# Antibody mutations against a polymerase beta nucleotidyltransferase domain

The target is a bacterial polymerase beta nucleotidyltransferase domain-containing protein.

Target sequence: MQLNKTNVIENAHKYAELVRKQFNPYKIVLFGSYAKGNWAENSDIDIAVIVENINDDFLTTSKMLNKLTRNIDYRIEPILLEKNDDRSGFLSSILLYGITL

Starting Fv, numbered sequentially along each chain: VH: EVQLLESGGGLVQPGGSLRLSCAASGFTLRIFRMSWVRQAPGKGLEWVSSINPGGVGTYYADSVKGRFTISRDNSKNTLYLQMNSLRAEDTAVYYCARKGYDLEGFPHSIPVWGQGTTVTVSS VL: QAVLTQPASLSASPGASASLTCTLRSGLNAGRLNIYWYQQKPGSPPQYLLRYLSDSSKQQGSGVPSRFSGSKDASANAGILLISGLQSEDEADYYCMIKHKKAYVFGGGTKLTVL

Folding the sequences together gives this model.
Amino acid sequence: MQLNKTNVIENAHKYAELVRKQFNPYKIVLFGSYAKGNWAENSDIDIAVIVENINDDFLTTSKMLNKLTRNIDYRIEPILLEKNDDRSGFLSSILLYGITL
Amino acid sequence: EVQLLESGGGLVQPGGSLRLSCAASGFTLRIFRMSWVRQAPGKGLEWVSSINPGGVGTYYADSVKGRFTISRDNSKNTLYLQMNSLRAEDTAVYYCARKGYDLEGFPHSIPVWGQGTTVTVSS
Amino acid sequence: QAVLTQPASLSASPGASASLTCTLRSGLNAGRLNIYWYQQKPGSPPQYLLRYLSDSSKQQGSGVPSRFSGSKDASANAGILLISGLQSEDEADYYCMIKHKKAYVFGGGTKLTVL
């Protein structure tokens, strides 16, 4: 199966719409190889779901985010991030190069 | 310094159980994809299991599916592998491994490995 | 049929080059997949060497000398690890790996002897 960026972007947007139906995220960002333009045939579709706060809900929210991928594209790999927790610089980096969904 | 330290290996009879632990230091486990990779004596590397950030996306090699469970406790910065219904062919050194990060543009490389813990399944 | 096939052993002289192949089974296309390479010395865990997709998409592992490089042989459906200027310390086992769906698949490994 040959992948193209348009199909990935379409599926990423579909996933983001499902997430917004269940959550109120600050941003949803496509990052990784598809955002950078260096994907391979078996690359994951990396999606950051950025929220204001993750209290005791981190594991529950992560479970729901992963479950939502099943209806769209098995390649989607969601990562849950807090807007105000960027100790590693990871969030700043993906906001710089990533594609807001 | 980024380190992974496995423990919990040992000698066990067929049908028995073991729980492996992997203590992470020098980084926060929560945002990393993690794996277990094993190597039977005199043999090559075999991927066993992986877990995504958040502890929910779990994946297993067919040879261990239904018998092994990967998990993590982010508050203890520790990865686990629960191994049940052990068989002689599960005898191996088990490595804890941290997958690469897309920050470097290279998800699925495995740049960080632990020293390994030995599991021997024998009567 | 094994997903990845590597020759069991290879010998080469110090200063020469070694070309280690990793052949994918039919149904997979080496030209379209990231191929990851690992070195393992006796008694030690594996070490990540590099990833190769194409000349425009590749990555050297941290601290890995530039004499290690990747390429592909489309006619053989294979990835290649090239080690130039061989040194005695390069004597090791070498594994290729691919991500196939959510699984990771290693080749059987090649034992490189430097004589």

Every structure and outcome here reflects a computed view of the interface, not a laboratory measurement.

## Round 1: VL K102P

Problem: Does VL K102P, in CDR-L3, help or hurt binding?

Solution: It is predicted to hurt. The lysine forms salt bridges with target D44 and E77, and both packs against Y74 and hydrogen-bonds to its backbone. Proline lacks that charge and reach, though the mutant cannot be placed reliably on the target. The starting design remains the template.

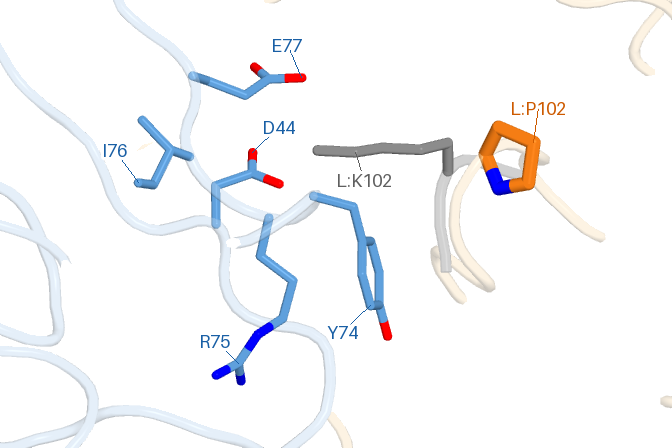
VL K102P with target D44, Y74, R75, I76 and E77, showing the old side chain gray, the new orange and the target blue. Here and below, any dashes link polar atoms that lie close in one sampled model; only those that persist from model to model count as bonds in the text.

## Round 2: VL N34Y

Problem: Would the antibody bind better or worse after VL N34Y, in CDR-L1?

Solution: Better, by prediction. Asparagine only grazes target A40 and S43. Tyrosine packs against N38 and A40 and makes backbone-mediated hydrogen bonds with N38 and N42, so its longer reach seems to suit this loop. VH K99 also gains salt bridges to target D44 and D46. This becomes the template.

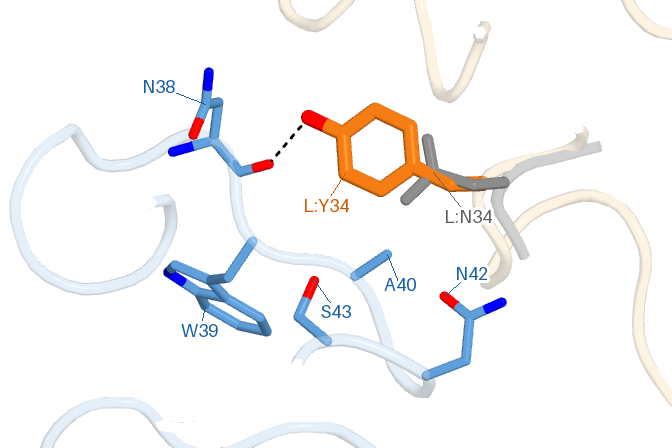
VL N34Y with target N38, W39, A40, N42 and S43.

## Round 3: VH R30S

Problem: Is binding preserved, improved or reduced following VH R30S, in CDR-H1?

Solution: Predicted binding is reduced, and the template stays. Both residues rest against target F58, so the contacts do not explain the loss.

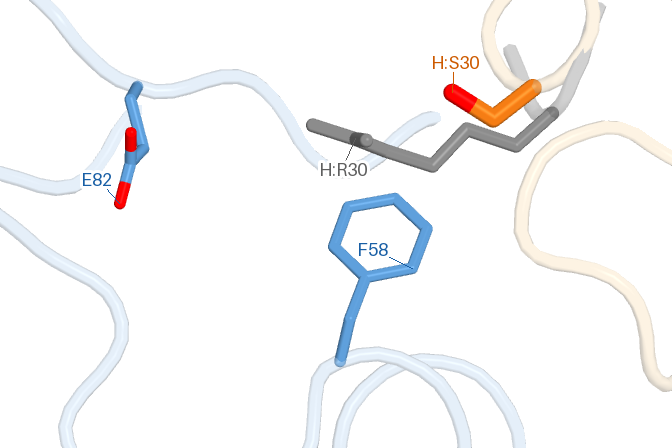
VH R30S with target F58 and E82.

## Round 4: VL S57F

Problem: How would VL S57F, in CDR-L2, change engagement with the target?

Solution: Modelled engagement is about the same. Serine brushes target N38, while phenylalanine covers G37 and N38. This polar patch may offer an aromatic ring little reward. The template keeps serine.

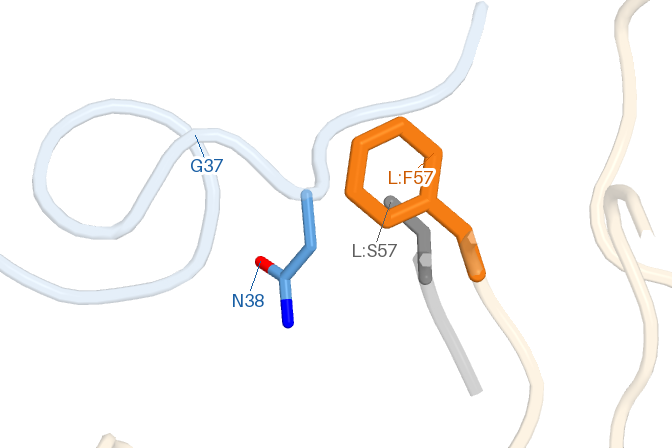
VL S57F with target G37 and N38.

## Round 5: VH K99N

Problem: Does VH K99N, in CDR-H3, help or hurt binding?

Solution: It is expected to hurt. Lysine pairs with the acidic cluster of target D44, D46 and E77. The shorter, neutral asparagine holds no lasting contact, suggesting that positive charge matters here. The template keeps lysine.

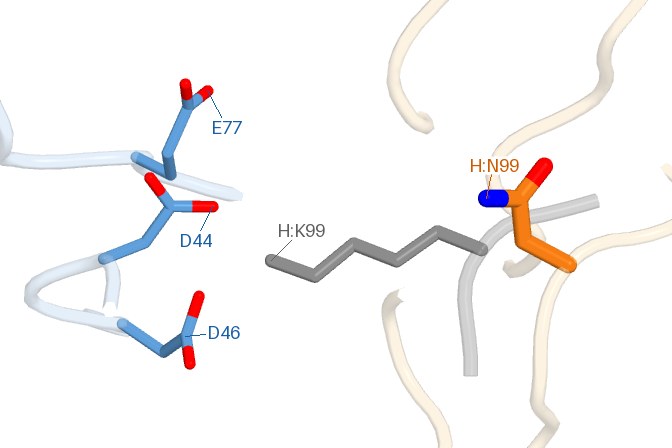
VH K99N with target D44, D46 and E77.

## Round 6: VH D102S

Problem: Would binding be better or worse after VH D102S, in CDR-H3?

Solution: Worse, as modelled. Aspartate sits against target G32, hydrogen-bonds to N38 and has a backbone hydrogen bond with Y97. Serine merely skims target F90, and VH K99 loses its salt bridges, so the effect appears to spread along the loop. The template stands.

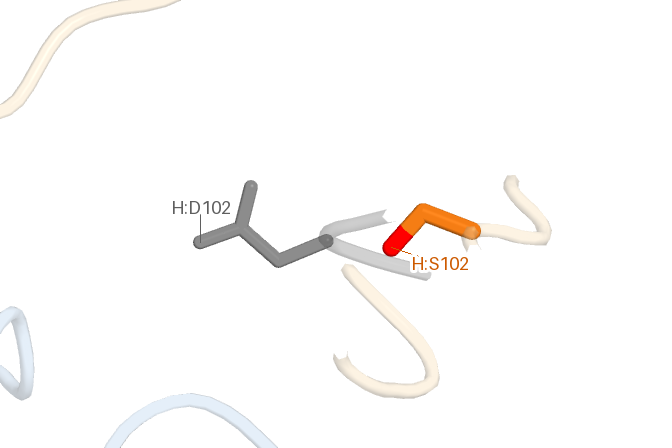
VH D102S, with the old binder overlaid on the new pose and no target residue near enough to draw.

## Round 7: VH K99Y

Problem: Is binding preserved, improved or reduced following VH K99Y?

Solution: Reduced, in the prediction. Like asparagine, tyrosine gives up the bridges to target D44, D46 and E77 and finds no stable partner. Bulk apparently cannot replace charge, and the template is unchanged.

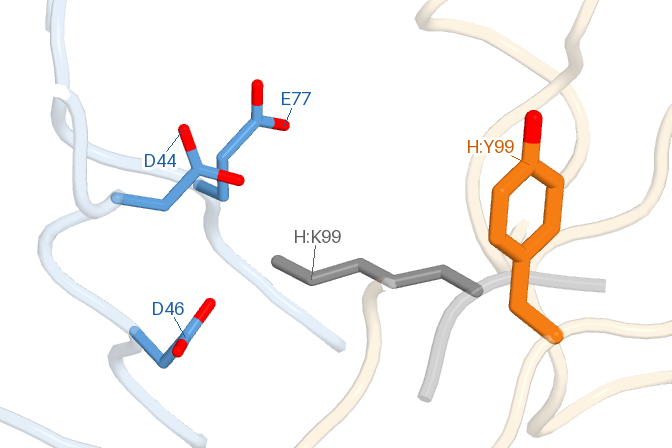
VH K99Y with target D44, D46 and E77.

## Round 8: VH D102Y

Problem: How would VH D102Y change engagement?

Solution: It weakens predicted engagement. Tyrosine leans on target S93 in place of G32, N38 and Y97, while VH K99 loses target D44. The new packing probably cannot repay the lost polar bonds. The template keeps aspartate.

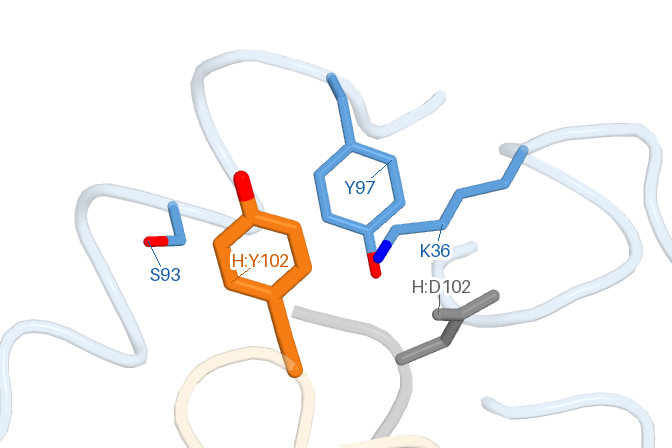
VH D102Y with target K36, S93 and Y97, the old binder overlaid on the new pose.

## Round 9: VL L33I

Problem: Does VL L33I, in CDR-L1, help or hurt?

Solution: It hurts computed binding. Leucine lies against target E41 and N42, whereas isoleucine keeps only N42, perhaps because it branches closer to the backbone. VH I31 also loses target F90. The template stays.

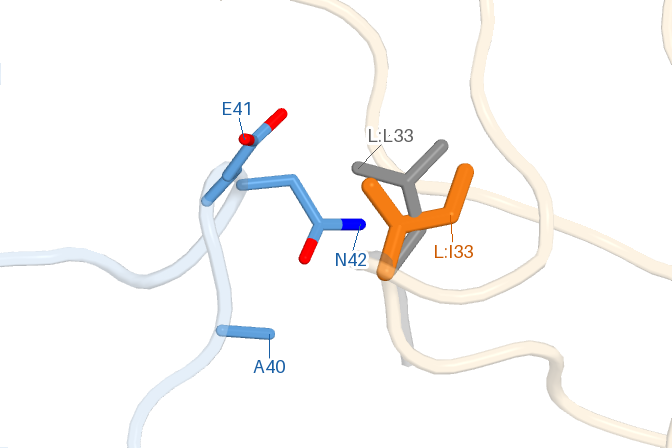
VL L33I with target A40, E41 and N42.

## Round 10: VH D102N

Problem: Would the antibody bind better or worse after VH D102N?

Solution: Worse, by prediction. Asparagine loses the hydrogen bonds to target N38 and Y97 and only grazes D46 and F90. The VH K99 salt bridges disappear too. Since the amide resembles aspartate in size, charge likely matters. The template stands.

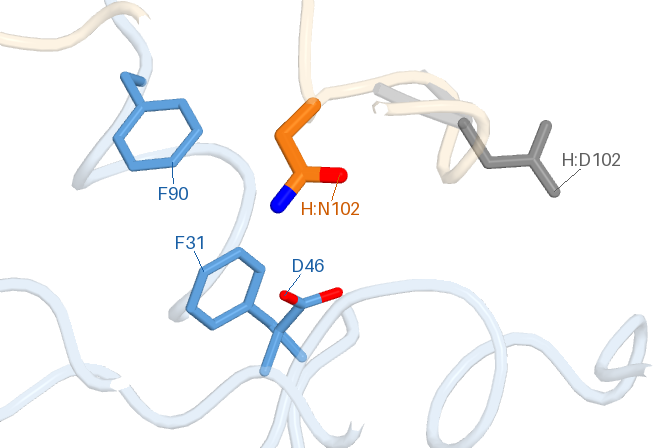
VH D102N with target F31, D46 and F90, the old binder overlaid on the new pose.

## Round 11: VH G55M/VL L33T

Problem: Is binding preserved, improved or reduced following VH G55M/VL L33T?

Solution: Modelled binding is reduced. Methionine in CDR-H2 firms up a faint contact with target L59, but threonine loses leucine's packing against E41 and N42. That echoes round 9, although neither mutation is tested alone. Neither enters the template.

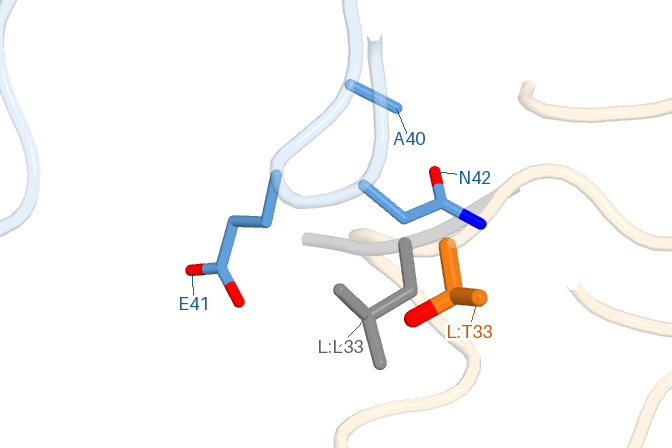
VL L33T with target A40, E41 and N42.

## Round 12: VH D102R

Problem: How would VH D102R change engagement?

Solution: It is predicted to weaken it. Arginine packs against target F31, forms a salt bridge with D46 and hydrogen-bonds to the E77 backbone. However, the pose shifts, aspartate's contacts vanish and VH K99 loses target D44. The new bonds seem to cost a more favorable arrangement, so the template stays.

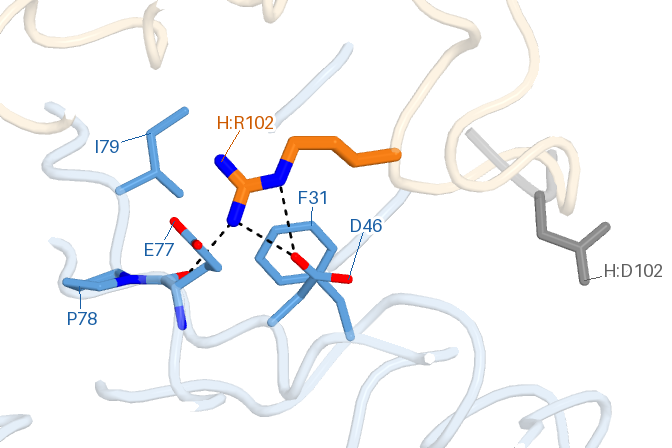
VH D102R with target F31, D46, E77, P78 and I79, the old binder overlaid on the new pose.

## Round 13: VL Y34A/VL H100E

Problem: Does VL Y34A/VL H100E help or hurt?

Solution: The pair hurts predicted binding. Alanine loses tyrosine's hold on target N38 and N42 and scarcely reaches A40. VL position 100, in CDR-L3, has no persistent target contact before or after. This round cannot apportion the loss, and the template stands.

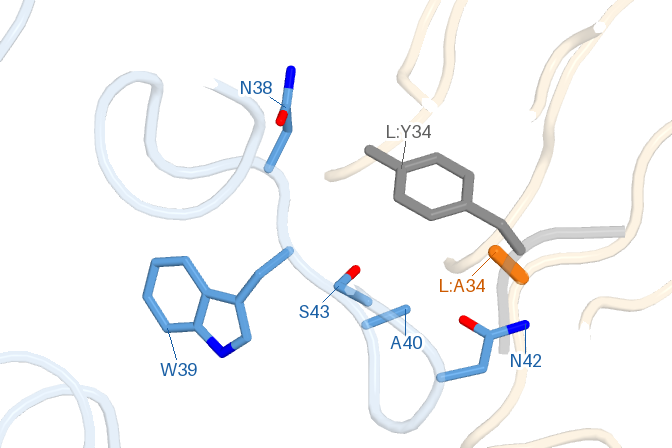
VL Y34A in the double mutant, with target N38, W39, A40, N42 and S43.

## Round 14: VL Y34A

Problem: Would binding be better or worse after VL Y34A alone?

Solution: Worse, as computed, so removing the ring suffices for a loss. Alanine again only brushes target A40, and VH K99 loses its salt bridges. The template keeps tyrosine.

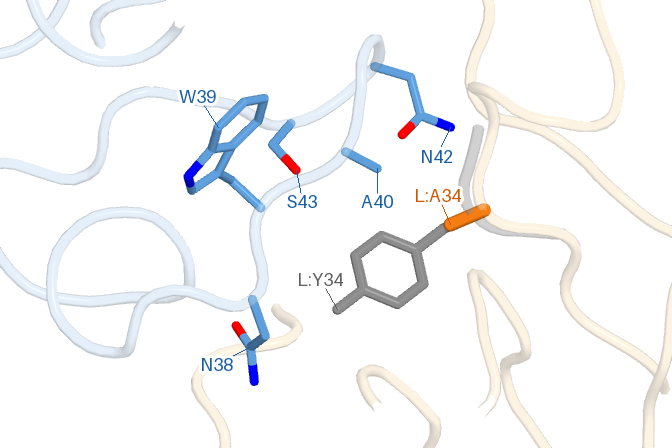
VL Y34A with target N38, W39, A40, N42 and S43.

## Round 15: VH E104P

Problem: Is binding preserved, improved or reduced following VH E104P, in CDR-H3?

Solution: Predicted binding is improved. A salt bridge with target K36 gives way to proline packing against Y97. VH L103 gains target I94 and VH F106 gains G89, although VH K99 releases E77. Proline may steady the loop against this target helix. The variant becomes the template.

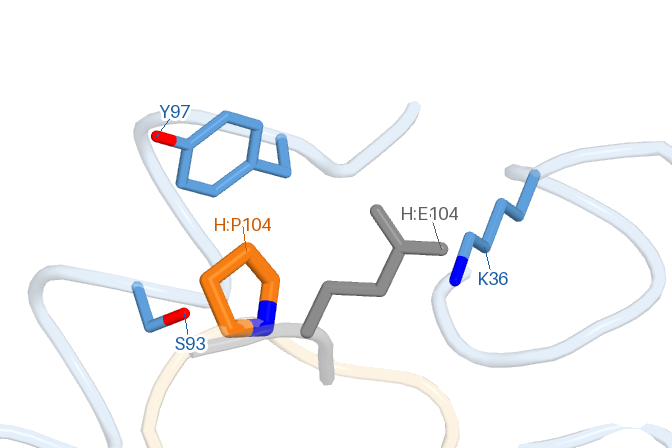
VH E104P with target K36, S93 and Y97.

## Round 16: VL R32M/VL Y34T

Problem: How would VL R32M/VL Y34T, both in CDR-L1, change engagement?

Solution: The pair weakens modelled engagement. Methionine keeps the backbone hydrogen bond and packing with target E41 but loses the salt bridge. Threonine trades tyrosine's contacts with target N38 and A40 for a backbone hydrogen bond with N42. Either mutation could be responsible, and the template stays.

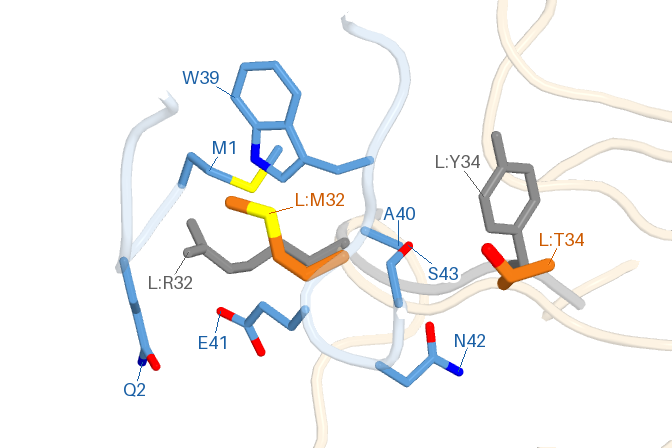
VL R32M/VL Y34T with target residues including W39, A40, E41, N42 and S43.

## Round 17: VH G57I/VH F106I

Problem: Does VH G57I/VH F106I help or hurt binding?

Solution: It is predicted to help. In CDR-H2, isoleucine packs against target N66, which glycine hardly reaches. In CDR-H3, phenylalanine's contacts with target S88, G89 and F90 give way to a light touch on S93, while VH H108 takes up packing against S88 and F90. Neither mutation can be credited separately, and both join the template.

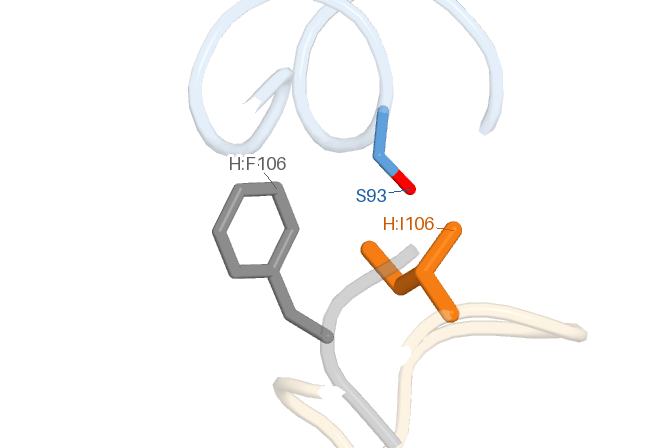
VH F106I with target S93, the old binder overlaid on the new pose.

## Round 18: VH H108Q

Problem: Would binding be better or worse after VH H108Q, in CDR-H3?

Solution: Neither, it is expected to be similar. Glutamine retains histidine's hydrogen bond to target S88 and packing against F90, which may be what matters here. The template keeps histidine.

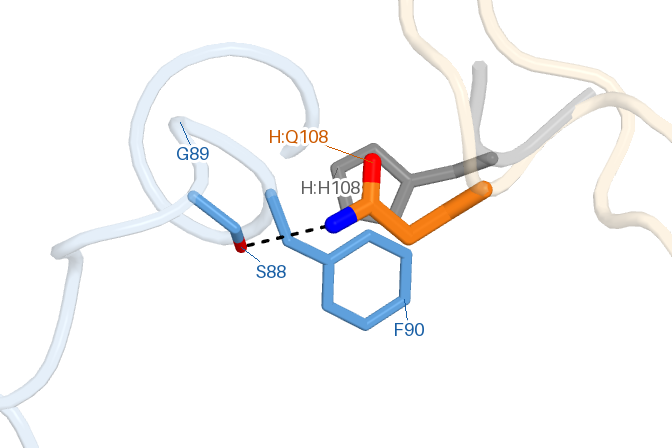
VH H108Q with target S88, G89 and F90.

## What the target wants

The best design carries VL N34Y/VH E104P/VH G57I/VH F106I. It is predicted to bind far better than the start, with a confidently modelled interface.

Final sequence: VH: EVQLLESGGGLVQPGGSLRLSCAASGFTLRIFRMSWVRQAPGKGLEWVSSINPGGVITYYADSVKGRFTISRDNSKNTLYLQMNSLRAEDTAVYYCARKGYDLPGIPHSIPVWGQGTTVTVSS VL: QAVLTQPASLSASPGASASLTCTLRSGLNAGRLYIYWYQQKPGSPPQYLLRYLSDSSKQQGSGVPSRFSGSKDASANAGILLISGLQSEDEADYYCMIKHKKAYVFGGGTKLTVL

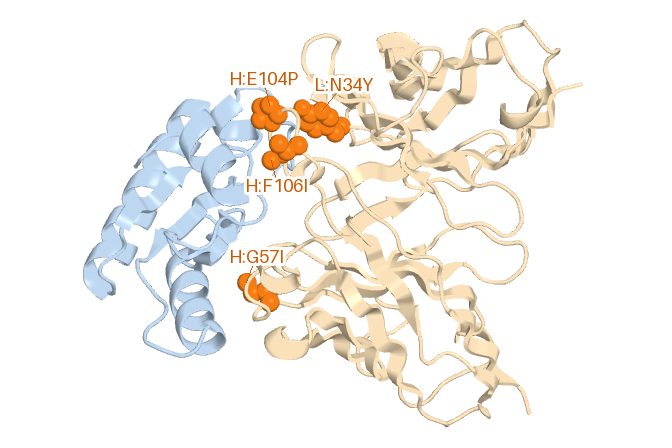
The final complex, with the target pale blue, the binder pale orange and the mutated side chains as orange spheres.

The predictions favor lysines facing the target's acidic patch: VH K99 bridges D44 and D46, while VL K99 and VL K102 also pair with D44. Along the target's N38 to N42 loop, they favor tyrosine at VL 34 and leucine at VL 33. At VH 102, aspartate outranks every replacement tried, and in the final model it bonds to target K36 and N38.

Packing carries much of the rest. VH I31, VH Y101 and VH L103 cover the hydrophobic surface around target F90, VH P104 meets Y97, and VH R30 rests on F58. Isoleucines at VH 57 and 106 are favored as a pair. VL 57 tolerates phenylalanine, and VH 108 tolerates glutamine.

The predictions argue against neutralizing VH K99, placing proline at VL 102, shrinking VL Y34 or VH R30, and trading VH D102 for new contacts that unsettle neighboring salt bridges.